Interviewer: The target is a CheY-like receiver domain-containing protein from Belliella: MNFEILIIDDDTSVLYYHEMMVIESGLSLHPKCFNNPTIALEYLNSNQDKSTEFLIFLDLNMPKMSGWEFLERLRKLDLDIFYKVVIVTSSLSQNDKIKSQNYSEIEGFWEKPLTVENCLSFLEKL

The starting design is a 66-residue minibinder: QYFIEFESIEEAIRAAERVFEMIDEYRRRHIAEAGGDEETRRRVLERVARLVARAERRLREVLARR

How does it sit?

Designer: No binding has been measured; every structure and outcome here is a computed prediction. The binder lays two helices across the target helix bearing Y16, Y17 and M20. In the binder's opening loop, F3 pairs backbone to backbone with target C33, while I4 nestles among target T12, L15, Y16 and C33. On the binder's second helix, R47 and R50 form salt bridges with target E24, and R58 with target E19.

Interviewer: Would I4D/Y26L/R58V tighten or loosen the predicted grip on the target?

Designer: Loosen it greatly, with no reliable placement of the binder. Aspartate brings charge to I4's largely hydrophobic site, leucine cannot make Y26's hydrogen bond to target E117, and valine cannot make R58's salt bridge. Any of these could contribute. The starting design remains the running best.

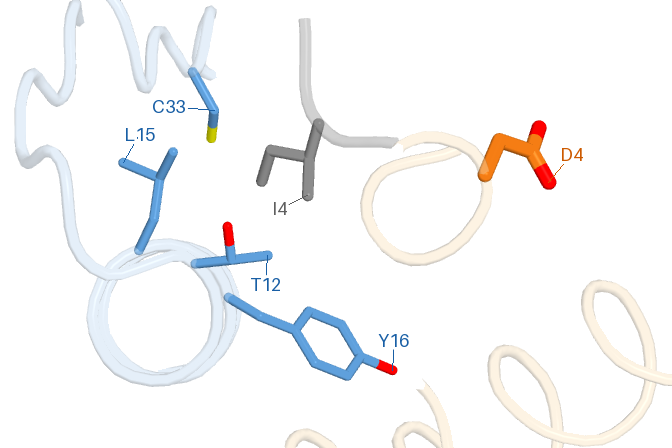
I4D, laid onto the earlier design's pose, is shown with target T12, L15, Y16 and C33, with the old side chain gray, the new one orange and target residues blue. Throughout, dashed lines are the polar contacts of just the one model drawn; the text follows the consensus of the predictions, so the two can differ.

Interviewer: What is the predicted effect of Y2L/I4V/R50A on binding?

Designer: Decline. Leucine loses Y2's hydrogen bond to target E19, and the shorter valine no longer reaches target T12. Alanine gives up R50's salt bridge to target E24, and binder R47 loses its own bridge there. The trial seems to thin both the polar and hydrophobic contacts.

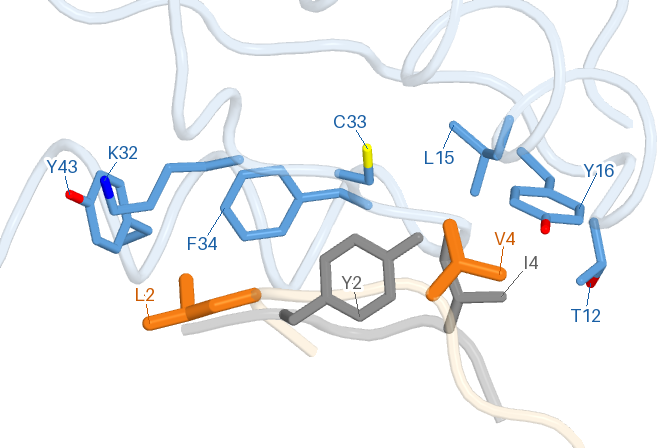
I4V and Y2L are shown with target T12, L15, Y16, C33 and nearby residues.

Interviewer: Does F3I/I4P/R18L reduce predicted binding?

Designer: Yes, it reduces it. Binder F3 lay against target F34 and I39; isoleucine only grazes target C33, without the backbone pairing. Proline, which has no backbone NH, keeps target L15 and meets N35 but loses I4's other partners. Leucine drops R18's salt bridge to target D11. A poorly seated loop is a plausible cause.

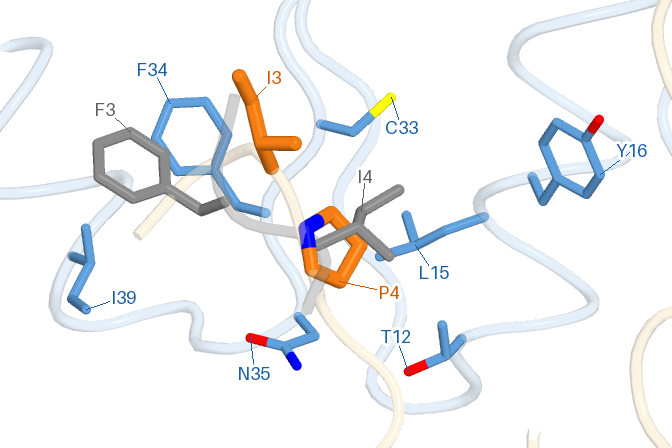
I4P and F3I are shown with target L15, C33, F34, N35 and I39.

Interviewer: True or false: with Y26W/R47S/R58E, the binder is expected to bind less well than the running best.

Designer: True, far less well, and its position becomes uncertain. Tryptophan lacks the hydroxyl Y26 offered target E117. Serine cannot replace R47's salt bridges to target E24 and E117, and glutamate at 58 would face target E19 with a like charge. That probably suits this acidic surface badly.

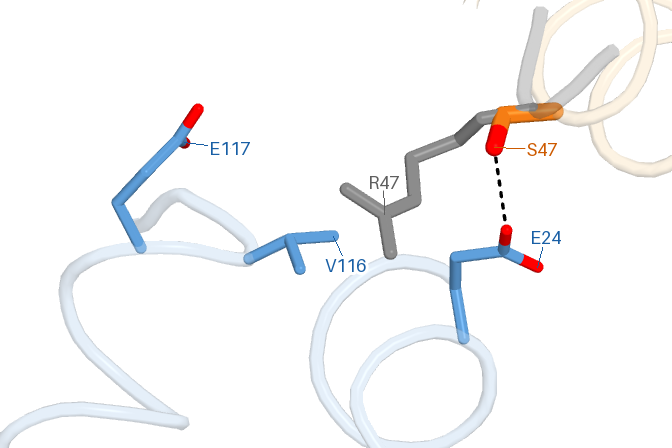
R47S is shown with target E24, V116 and E117.

Interviewer: Does Y2R/A16V/E33A tend to improve or spoil predicted binding?

Designer: It tends to improve it, and all three substitutions carry forward into a new running best. Valine at binder 16 reaches target Y16, where alanine had no stable contact. Arginine at 2 only brushes target E19, losing the tyrosine's hydrogen bond, and binder 33 has no lasting contact either way. Binder E5 gains a backbone hydrogen bond to target N35, and binder A15 meets target T12 and Y16, though binder R18 loses its salt bridge. Closer seating may explain the gain, but no substitution can be credited alone.

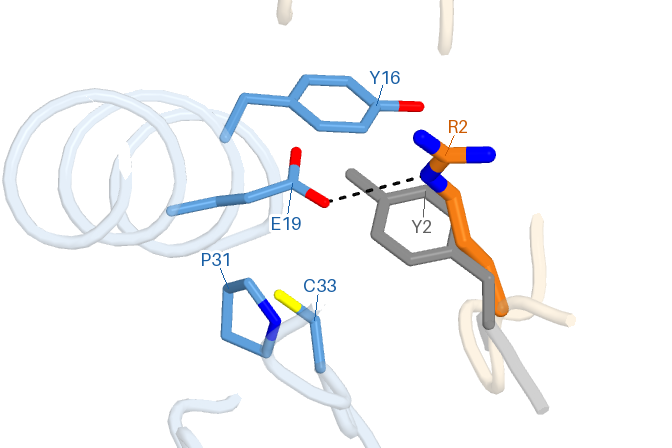
Y2R is shown with target Y16, E19, P31 and C33.

Interviewer: Would E5Y/R18W/R54F tighten or loosen the modelled grip?

Designer: Loosen it sharply. Yet tyrosine keeps E5's backbone bond and adds target I39, tryptophan extends R18's contact from target S13 to V14 and Y17, and phenylalanine keeps R54's contacts with target M20 and I23 while adding E19. The contacts don't explain the loss, although replacing two arginines near an acidic surface could matter.

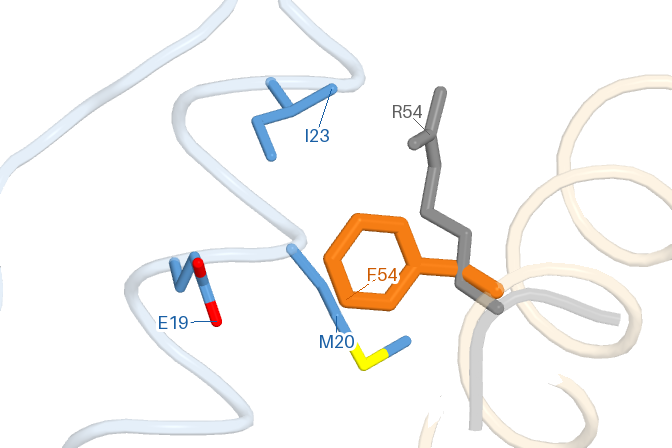
R54F is shown with target E19, M20 and I23.

Interviewer: A verdict on the expected binding consequence of I4L/A15I/R47Y?

Designer: Decline, and a large one. Leucine loses I4's contacts with target T12 and N35, so shape may matter as much as hydrophobicity there. Isoleucine at 15 gains a backbone hydrogen bond to target S13 but leaves target Y16. Tyrosine still lies against target E24 and V116, without R47's salt bridge. Binder E5 also loses its backbone bond.

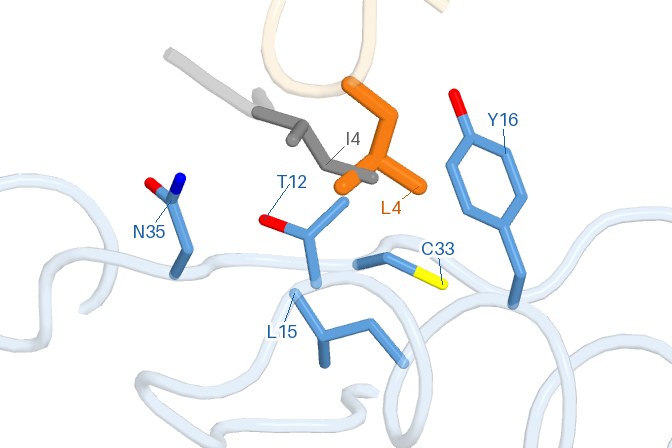
I4L is shown with target T12, L15, Y16, C33 and N35.

Interviewer: Is I4H/E5K/R58N predicted to reduce binding?

Designer: Yes, it is. The more polar histidine loses I4's contacts with target T12 and Y16, and lysine loses E5's backbone bond to target N35. Asparagine, short and neutral, only skims target Y16 and forfeits R58's bridge to target E19. Binder R47 gains a bridge to target E117, apparently too little to compensate.

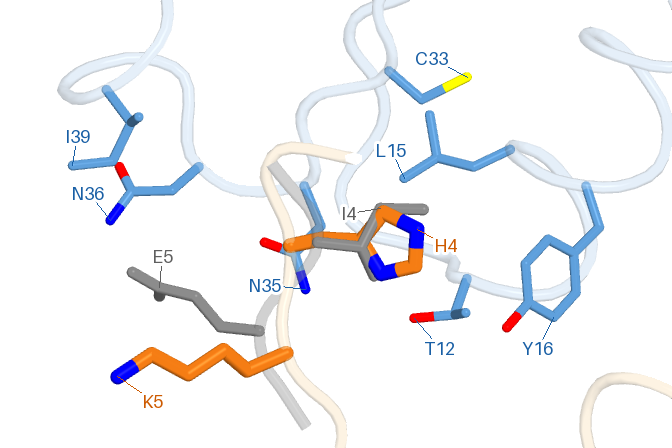
I4H and E5K are shown with target T12, L15, Y16, C33 and N35.

Interviewer: True or false: F6M/Y26R/R47S leaves predicted binding weaker than in the running best.

Designer: True, much weaker, and the binder sits differently. Methionine trades F6's contact with target T12 for M20. Arginine at 26 abandons target E117 for a salt bridge to target E111 and hydrogen bonds to the backbone of target E111 and K112. Serine loses R47's hold on target E24 and V116. The new bonds belong to a different pose, so they don't simply add to the old interface.

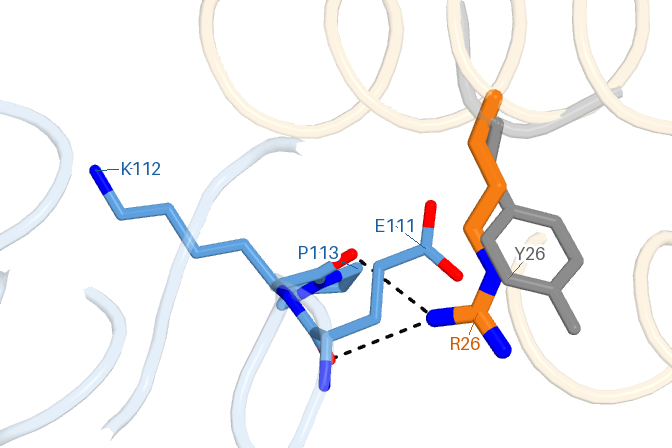
Y26R is shown with target E111, K112 and P113, with the old binder laid onto the new pose.

Interviewer: Is V19L/L51F/V62Y likely to improve or spoil binding?

Designer: It is predicted to improve it, and this becomes the running best, with all three retained. Leucine at binder 19 lies against target Y16 and Y17, where valine met target S13, Y16 and M20. Phenylalanine keeps L51's partners, target M20, M21 and E24, offering the flexible methionines a broad ring. Tyrosine at 62 hydrogen bonds to target Y16, which valine scarcely reached, and binder E5 gains a hydrogen bond to target N36. Fuller packing and the added bonds may share the credit.

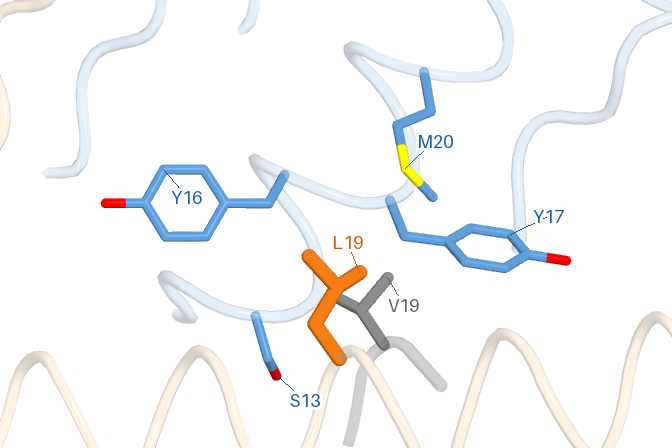
V19L is shown with target S13, Y16, Y17 and M20.

Interviewer: Would F3L/M22Q/R50E tighten or loosen the computed grip?

Designer: Loosen it greatly; no dependable pose emerges. Leucine removes the F3 ring that rested against target K32, F34, I39 and Y43. Glutamine makes M22's contact with target S13, V14 and Y17 more polar. Glutamate at 50 would turn attraction to target E24 into repulsion. Each is a plausible liability.

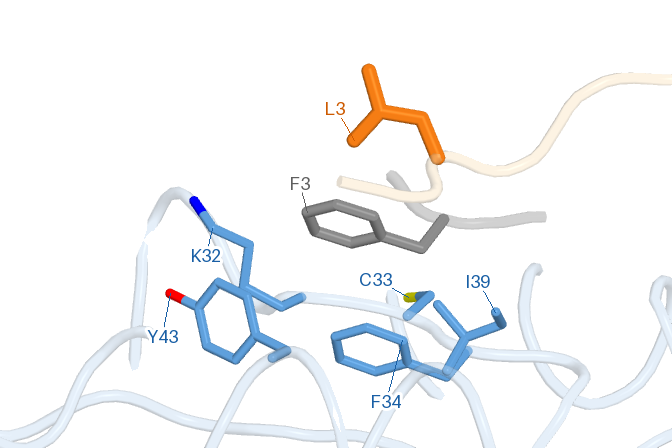
F3L is shown with target K32, C33, F34, I39 and Y43.

Interviewer: What does E5I/L19M/F51H do to predicted binding?

Designer: Decline, a steep one, leaving the binder without a trustworthy placement. Isoleucine has no polar side chain to offer near target N36, methionine is more flexible than L19 against the target's tyrosines, and histidine puts a smaller, polar ring where F51 covered target M20 and M21. The hydrophobic center may suffer, but the causes can't be separated.

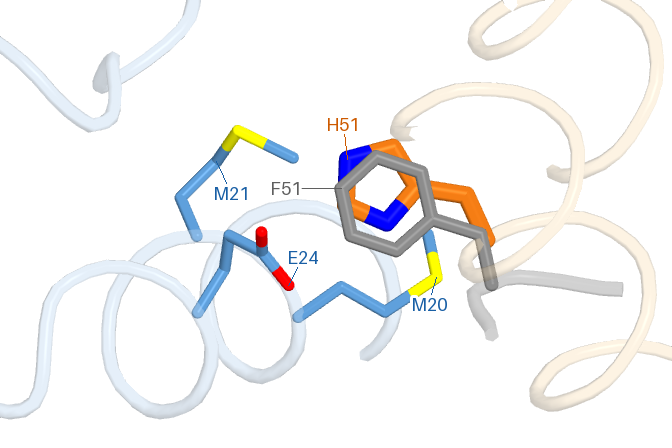
F51H is shown with target M20, M21 and E24.

Interviewer: Does R18K/R47Q/R58A reduce expected binding?

Designer: Yes, it reduces it. Lysine at 18 gains a salt bridge to target D11. Glutamine, however, swaps R47's bridge to target E24 for a hydrogen bond and loses target V116. Alanine still touches target Y16 but gives up R58's bridge to target E19. Binder R54 takes up that bridge, while binder Y62 and E5 lose their bonds to target Y16 and N36. Salt bridges elsewhere seem not to replace the originals.

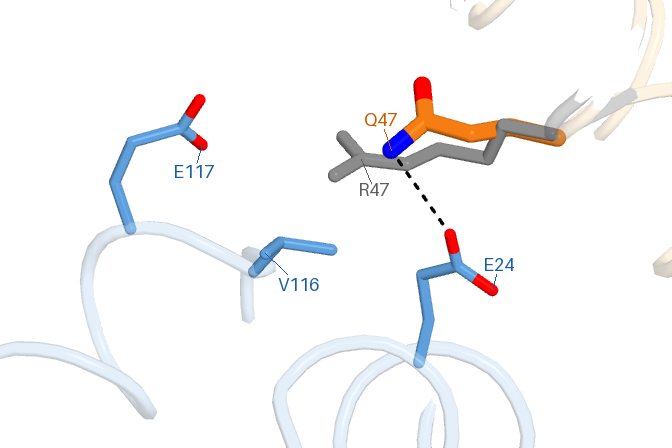
R47Q is shown with target E24, V116 and E117.

Interviewer: True or false: with A15M/V16A/L19Y, the binder is modelled to bind less well than the running best.

Designer: True, by a wide margin. Methionine at 15 adds target S13 and Y16, tyrosine at 19 adds target M20, and alanine loses V16's faint contact with target Y16. Meanwhile binder I23 shifts from target M20 to Y17, and binder E5 loses target N36. The larger side chains may displace their neighbors, though the contacts don't clearly explain so large a loss.

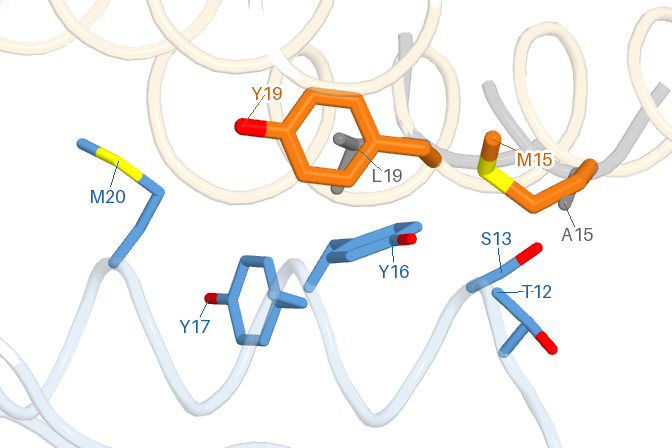
L19Y and A15M are shown with target T12, S13, Y16, Y17 and M20.

Interviewer: Does Y26F/R50Q/R54E tend to improve or spoil binding in the predictions?

Designer: It tends to spoil it badly. Phenylalanine keeps Y26's contact with target M21, and glutamate keeps R54's with target M20. Glutamine loses R50's salt bridge to target E24. Charge is the likeliest explanation, since two positive residues disappear and a negative one arrives near target E19 and E24.

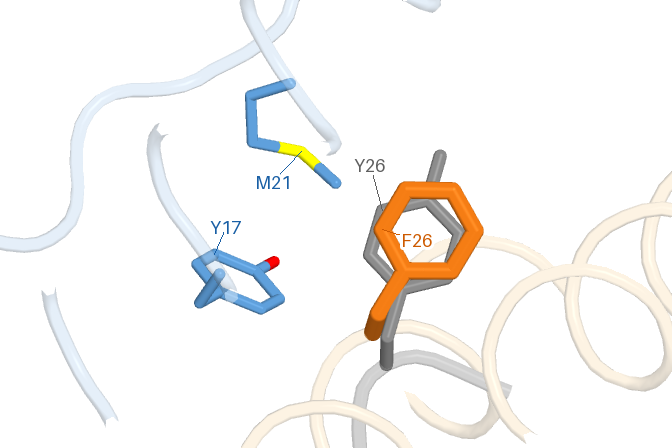
Y26F is shown with target Y17 and M21.

Interviewer: Would R18H/R50Q/F51W tighten or loosen the predicted hold?

Designer: Loosen it a great deal. Histidine hydrogen bonds to target S13, which R18 hardly reached, but glutamine again loses R50's bridge to target E24. Tryptophan keeps F51's partners, while binder Y26 loses target M21 and binder R47 loses target V116. The bigger ring may crowd them, though the missing bridge could matter as much.

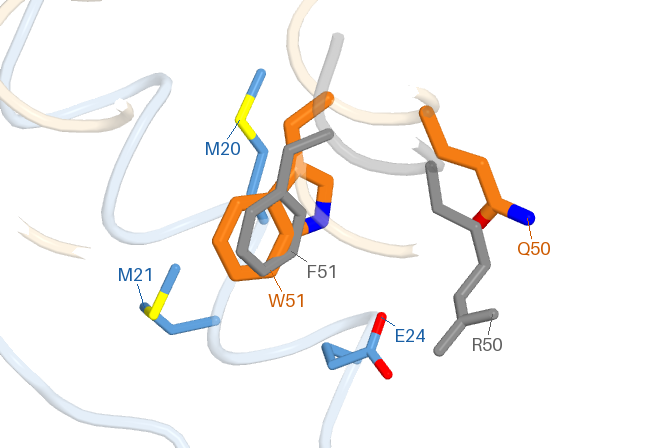
F51W and R50Q are shown with target M20, M21 and E24.

Interviewer: A verdict on the computed effect of R2K/F3R/R58F on binding?

Designer: Decline. In the running best, binder R2 and R58 both form salt bridges with target E19, and both bridges go, although phenylalanine at 58 still meets target Y16. Arginine at 3 loses target I39 and Y43, and its backbone pairing moves from target C33 to N35. Binder Y62 also loses its hydrogen bond. The loop appears to slip along the target's strand.

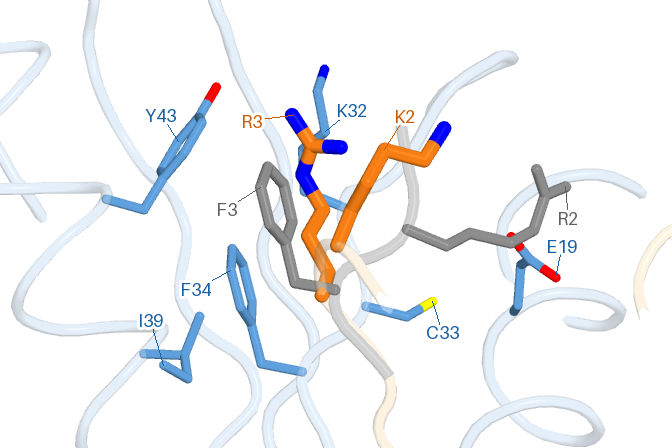
F3R and R2K are shown with target E19, C33, F34, I39 and Y43.

Interviewer: Which design comes out best overall?

Designer: The one combining Y2R/A16V/E33A with V19L/L51F/V62Y. It is predicted to bind far better than the start, with a confidently modelled interface: QRFIEFESIEEAIRAVERLFEMIDEYRRRHIAAAGGDEETRRRVLERVARFVARAERRLREYLARR

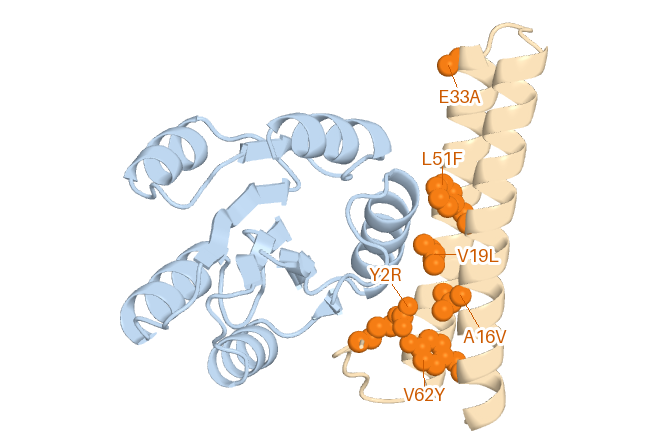
The final complex is shown with the target pale blue, the binder pale orange and side chains that differ from the start as orange spheres.

Interviewer: What does this target want from a binder?

Designer: The substitutions came in groups, so each preference is an inference. The predictions favor a loop paired with the target's strand, with phenylalanine at binder 3 against target F34, I39 and Y43, isoleucine at 4 among target T12, L15 and Y16, and glutamate at 5 near target N35 and N36.

In the center they favor hydrophobic side chains: binder L19 and M22 against target Y17, and binder I23, Y26 and F51 over target M20 and M21, with binder Y62 hydrogen bonding to target Y16. Around that, they favor arginines, at binder 47 and 50 for target E24, and at 2 and 58 for target E19.

They disfavor replacing binder F3 or I4, removing the arginines at 47, 50, 54 or 58, and placing acids near the target's glutamates. Extra bulk also calls for caution, since several variants gain contacts and are still predicted to bind far less well.